# Side-chain changes in a minibinder for a phage tail assembly protein

The binder covers a mostly helical surface on a phage tail assembly protein from Novosphingobium, where glycines and alanines lie among larger nonpolar side chains and several acidic ones. Every structure and every verdict on binding here comes from prediction, and none from measurement.

Target sequence: MSRIFATHSLKYPLVRETRDAEGNEREEELKPAGFSVILRRPRGKDMRIMDRFEGQEIGGSIALIARISNLTEEETELLDAEDLGELGNVLGGSAAAGRGIGLTA

Starting binder, 73 residues: MSVKETFEKFKEVNKKAVKRVRDKGEDAPKVLEETRELAIEETKGFPKEEQKFVVFIIILILGAELAIVALNS

A model of the two together, with the target as the first chain:
């Protein structure tokens, strides 16, 4: 059973822009504001995702979040910047509190 | 330096970095690269996997903060 490592309630809805067959832009809400993003404790194999993103830390962090959360990779990429930053903050805060992925020095 | 101390230090480093872009008009990609280099140096004593995690999260946070600055400019 995975232990919850961190949670974050979305400030902004997750929205996807699509184009219909007639070329009209549509917005589709994938998750509402207030949706609870749940992040489980990453394992060593989850962190190896970051090896593929050397020098591309933002992309690698998005891939990690998608792997350990209840969001898809597409949804994670569509997060508002404020929500993405808060996910970073909660991951850093949980690691700092000693609940991290073995990062205690 | 511990993971906790590193994240606390980089909250201040990132705050200053944001001000350099927002208040002084410095180039955001350049400020981001400088912060990456500092984070790598400050964590060089960490096991490699932990160093990557810490650096990635610091840069994610700063990148998000700078994107917000750009949206509000």
């Amino acid at each position: 059973m995975s232990r919850i490592f961190a949670t974050h309630s979305l400030k902004y809805p997750l929205v996807r822009e699509t184009r219909d067959a007639e070329g009209n832009e549509r917005e589709e809400e994938l998750k509402p504001a207030g949706f609870s993003v749940i992040l489980r404790r990453p394992r060593g194999k989850d962190m190896r995702i970051m090896d593929r993103f050397e020098g591309q830390e933002i992309g690698g962090s998005i891939a990690l979040i998608a792997r350990i959360s209840n969001l898809t990779e597409e949804e994670t990429e569509l997060l508002d910047a404020e929500d993405l930053g808060e996910l970073g903050n909660v991951l850093g805060g949980s690691a700092a509190a000693g609940r991290g992925i073995g990062l205690t020095a | 330096m511990s993971v906790k101390e590193t994240f606390e230090k980089f909250k201040e480093v990132n705050k200053k970095a944001v001000k350099r872009v927002r208040d002084k008009g410095e180039d955001a990609p350049k400020v981001l690269e400088e912060t990456r280099e500092l984070a790598i140096e400050e964590t060089k004593g960490f096991p490699k996997e932990e160093q990557k995690f810490v650096v990635f999260i610091i840069i994610l946070i700063l990148g998000a903060e700078l994107a917000i600055v750009a949206l509000n400019s």

The binder's third helix supplies most of the starting interface. Each variant is made from, and compared with, the working design, meaning the best one so far.

## A64S

Should A64S be carried forward? Yes, it is predicted to boost binding and joins the working design. On helix 3, Ala64 grazes the target's Ala81 and Gly85. Serine also brushes target Leu84, while binder Phe53 gains contact with target Ala95. A small polar group may suit the exposed backbone at the glycine.

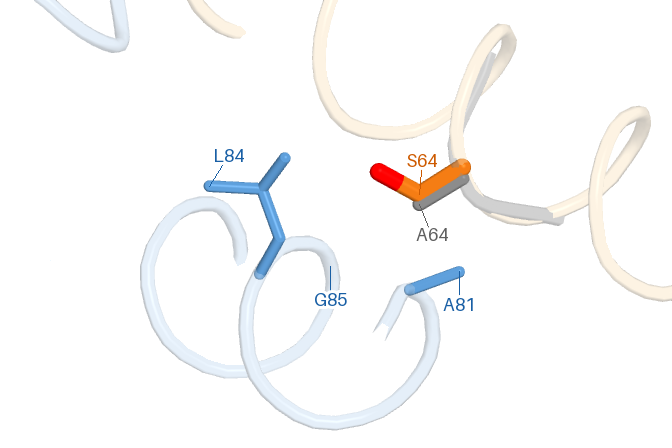
A64S, with the old side chain gray, the new one orange, and target Ala81, Leu84 and Gly85 blue. Only one of the repeated predictions is pictured each time, with dashes for its possible hydrogen bonds; the text goes by what most predictions agree on, which may be fewer bonds.

## F53L

Does F53L compromise binding? Yes, the predicted loss is large. The binder's Phe53, on helix 3, nestles among target Met47, Leu64, Ala95 and Ile101. Leucine retains only Met47, suggesting that it is too small to span this nonpolar pocket.

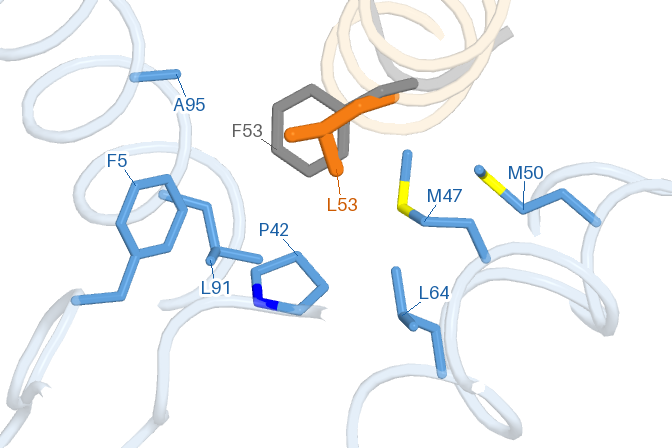
F53L among target Met47, Met50, Leu64 and Ala95.

## K9E

Does K9E improve on the working design? No, predicted binding is on a par, so Lys9 stays. Neither side chain at this helix 1 position keeps hold of the target, which probably explains why reversing the charge matters little.

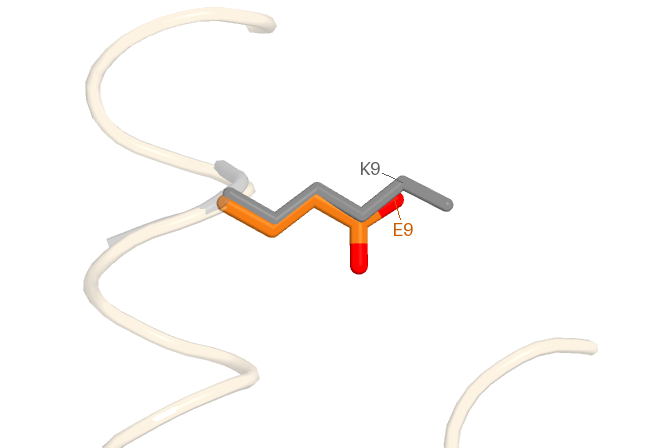
K9E, with no target residue near enough to draw.

## R36K

Is binding up, down or flat with R36K? Flat, by prediction, and Arg36 remains. From helix 2, both residues lie against target Glu57 and form a salt bridge with it, so either positive group appears to serve.

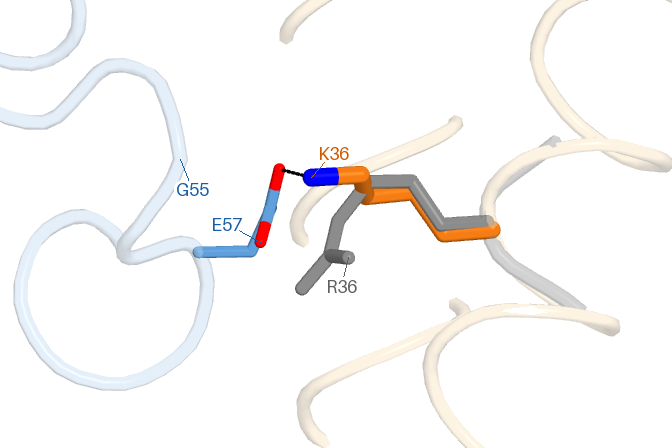
R36K beside target Gly55 and Glu57.

## F56Q

Does F56Q give the target a stronger partner? No, a far weaker one is predicted. On helix 3, Phe56 rests against the target's Met50, Phe53, Glu57 and Gly60, and its backbone hydrogen-bonds to target Ser61. The glutamine variant cannot be placed reliably, so its contacts are unknown, but losing the ring plausibly removes an anchor.

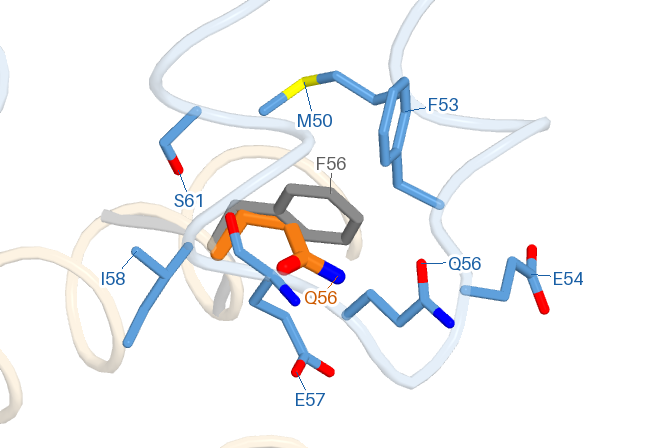
F56Q laid onto the earlier pose, near target Met50, Phe53, Glu57 and Ser61.

## I57L

Does I57L belong in the next round? No, it is expected to undermine binding. Ile57, on helix 3, meets target Gly88 and Leu91, whereas leucine meets only Leu91. Branching nearer the backbone may help isoleucine fill the space above the glycine.

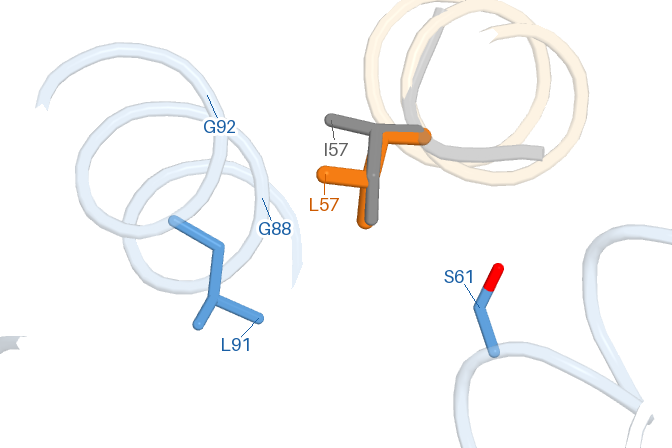
I57L beside target Gly88, Leu91 and Gly92.

## F7M

Is binding compromised by F7M? Yes, in the prediction it is. Phe7, on helix 1, covers target Gly92, and methionine touches both that glycine and target Ala96. Despite the added reach, a flexible chain may cover a flat glycine patch less well than a ring does.

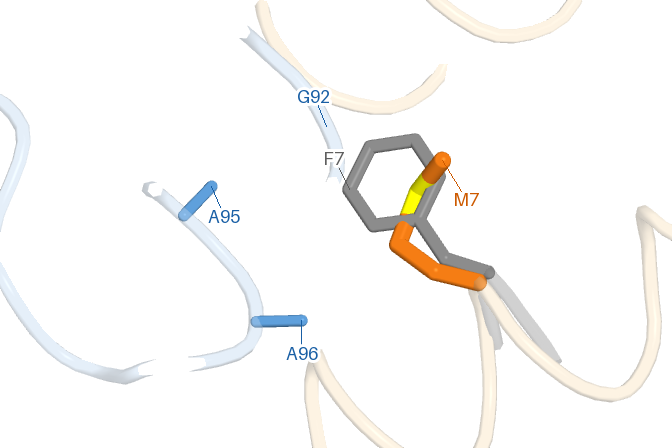
F7M facing target Gly92, Ala95 and Ala96.

## L60M

Does the L60M variant bind better than the working design? No, computed binding declines sharply. Leu60, on helix 3, sits against target Ser61 and Leu84. Methionine adds target Ile65, Leu87 and Gly88, but binder Phe53 loses target Leu64, and binder Phe56 loses its backbone hydrogen bond. The longer chain seems to gain contacts by unseating its neighbours.

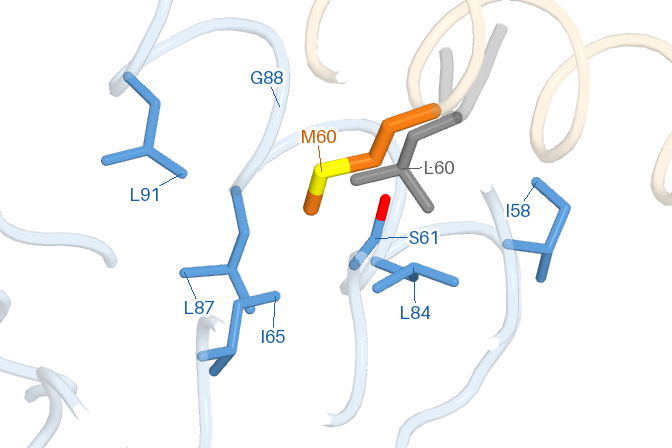
L60M among target Ser61, Ile65, Leu84, Leu87 and Gly88.

## F56Y

Which way does F56Y move binding? Far down, according to the prediction. No dependable pose emerges to compare with phenylalanine's fit against the target's Met50, Phe53, Glu57 and Gly60. Tyrosine adds only a hydroxyl, so the site may lack room or a hydrogen-bond partner for it.

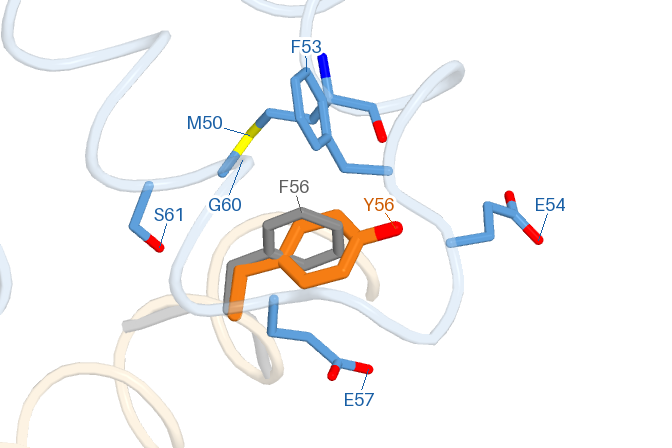
F56Y overlaid on the earlier pose, with target Met50, Phe53, Glu57 and Gly60.

## F56D

Would the target find a stronger partner in F56D? No, modelled binding is much weaker. The binder adopts a different pose, with Asp56 against target Ala81 and Glu82, away from the ring's former site around target Met50. Burying a negative charge beside target Glu57 would probably be costly.

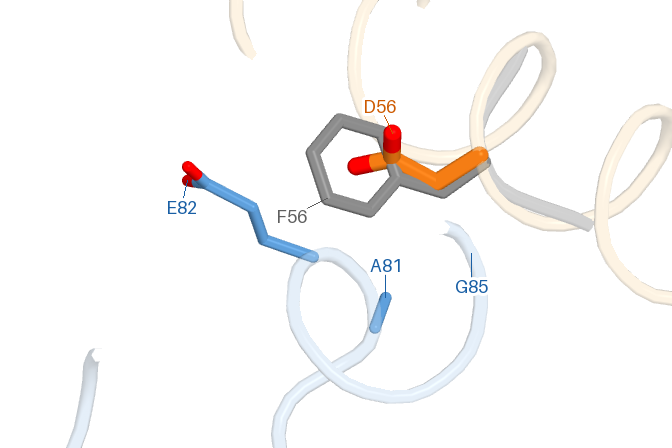
F56D with the old binder laid onto the new pose, near target Ala81, Glu82 and Gly85.

## E49Y

Should E49Y go forward? Yes, it is predicted to boost binding greatly and enters the working design. Glu49, early in helix 3, touches target Leu103. Tyrosine instead lies against target Met47, Arg48 and Asp51, hydrogen-bonding to the aspartate. Binder Lys48 also gains a salt bridge to that aspartate, and binder Lys52 reaches target Met50. The ring, its hydroxyl and the removal of a negative charge may all contribute.

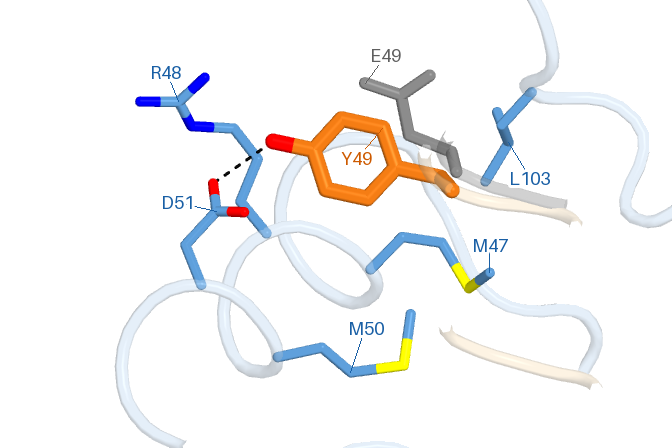
E49Y near target Met47, Arg48, Asp51 and Leu103.

## F53S

Does binding suffer with F53S? Yes, severely, the prediction says. The binder's Phe53 now contacts target Met47, Met50, Leu64, Ala95 and Ile101, of which serine keeps only Ile101. As with leucine, the likely cause is an underfilled pocket.

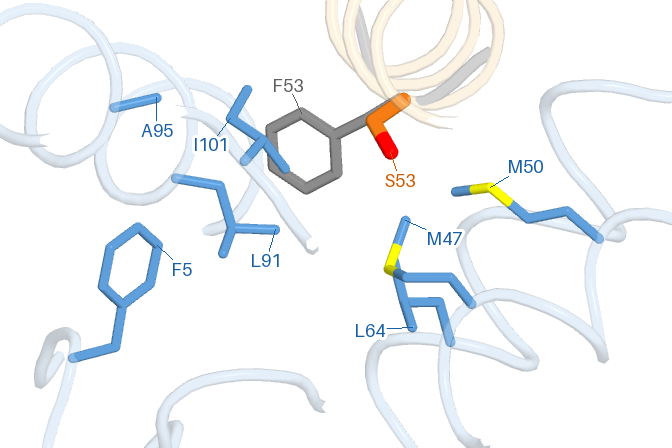
F53S among target Met47, Met50, Leu64, Ala95 and Ile101.

## F56L

Is F56L an improvement on the working design? No, predicted binding declines. Leucine still touches target Met50, Glu57, Gly60 and Ser61, but loses the target's Phe53 and the backbone hydrogen bond. The salt bridge from binder Lys52 to target Asp51 also goes. A purely nonpolar substitute apparently does part of the ring's job.

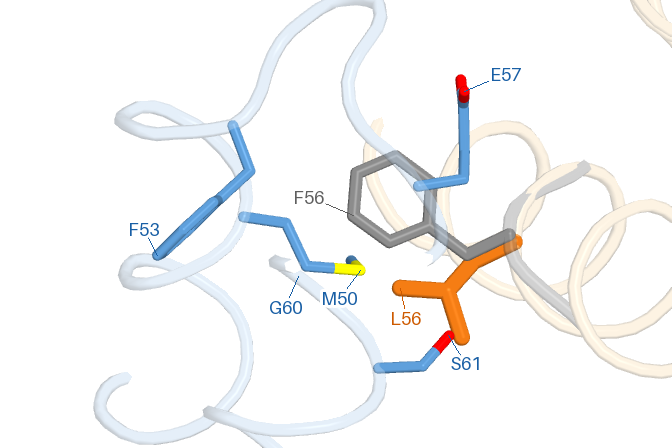
F56L beside target Met50, Phe53, Glu57, Gly60 and Ser61.

## A67L

Does A67L raise binding, lower it or leave it level? Computed binding stays level, so Ala67 is retained. Late in helix 3, leucine turns alanine's glancing contact with target Ala81 into a fuller one, which seems to add little.

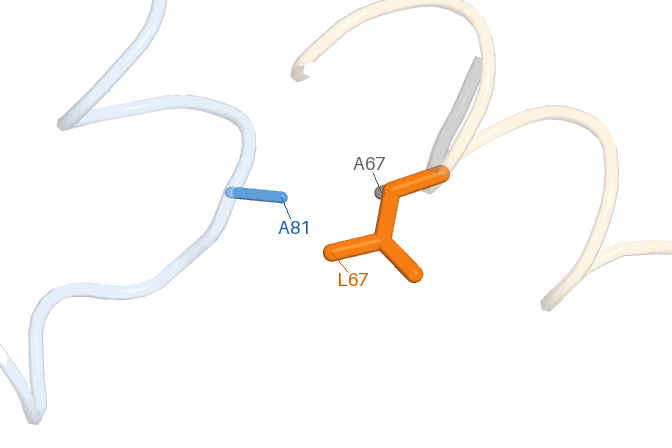
A67L next to target Ala81.

## P47K

Does P47K make the binder a stronger partner? No, an equivalent one is predicted, and Pro47 stays. This loop proline skims target Thr104 and Ala105, while lysine leans on Thr104. Contact with this end of the target chain may count for little.

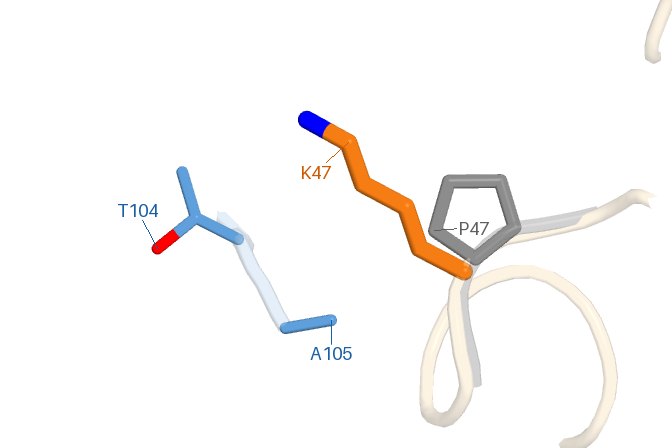
P47K near target Thr104 and Ala105.

## F7V

Should the next round include F7V? No, it is expected to weaken binding. Like methionine, valine keeps target Gly92 and adds target Ala96. The contacts alone do not explain either loss, though both fit a preference for a broad, flat ring.

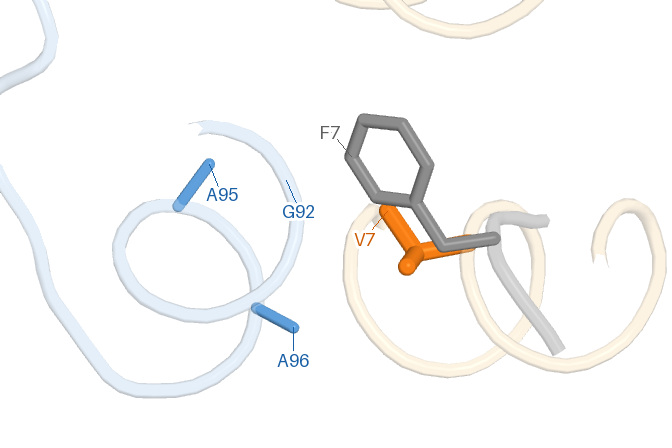
F7V opposite target Gly92, Ala95 and Ala96.

## S64L

Does S64L impair binding? Yes, the predicted damage is large. In the current working design, Ser64 hydrogen-bonds to the backbone of target Gly85. Leucine's side chain cannot, and the variant's placement is uncertain. Alanine also lacks the hydroxyl yet fits here, so crowding is a likely factor.

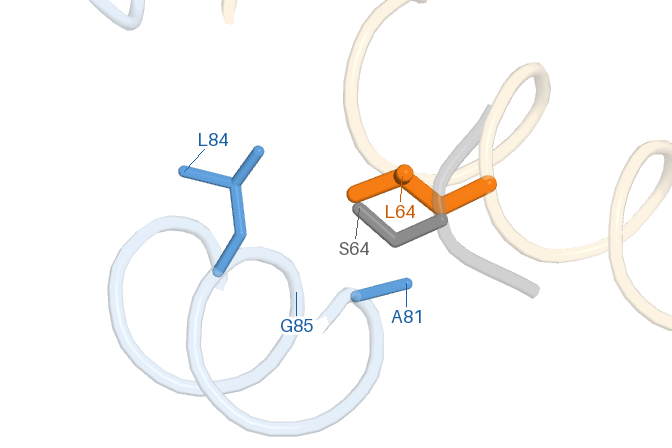
S64L beside target Ala81, Leu84 and Gly85.

## Y49R

Does Y49R bind better than the working design? No, modelled binding falls steeply. Arginine still touches target Met47 and Arg48, and trades tyrosine's hydrogen bond to target Asp51 for a salt bridge. However, it brings positive charge close to target Arg48, while binder Lys48 loses its salt bridge and binder Lys52 leaves target Met50. Repulsion and competition for the aspartate may outweigh the new pairing.

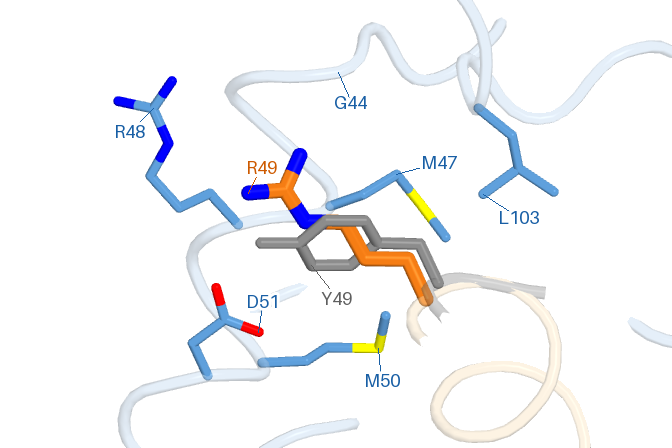
Y49R near target Met47, Arg48, Met50 and Asp51.

## The resulting design

The best design carries A64S and E49Y. It is predicted to bind far better than the starting design, with a confidently modelled interface.

Final sequence: MSVKETFEKFKEVNKKAVKRVRDKGEDAPKVLEETRELAIEETKGFPKYEQKFVVFIIILILGSELAIVALNS

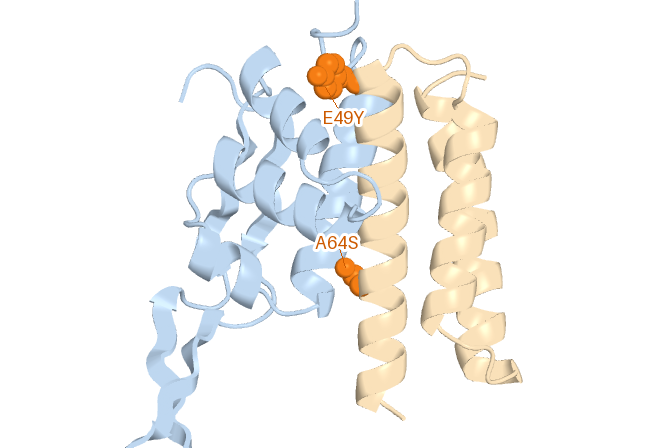
The final complex, with the target pale blue, the binder pale orange, and the A64S and E49Y side chains as orange spheres.

## What this target wants from a binder

The predictions favor a closely fitted nonpolar face on binder helix 3. Its Phe53 fills the pocket around target Met47 and Leu64, and its Phe56 covers target Met50 and Gly60. The binder's Ile57 and Leu60 outperform substitutes of similar size, as its Phe7 outperforms nonaromatic ones over target Gly92.

Around that core, they favor tyrosine at binder position 49 to engage target Asp51, a small serine at 64 to reach the backbone of target Gly85, and either arginine or lysine at 36 opposite target Glu57. The changes tried at binder positions 9, 47 and 67 make little predicted difference.

They disfavor smaller side chains at binder position 53, polar groups or loss of the ring at 56, bulk at 64, and either charged residue tried at 49. Extra contacts alone do not ensure better predicted binding, particularly when neighbouring residues lose theirs.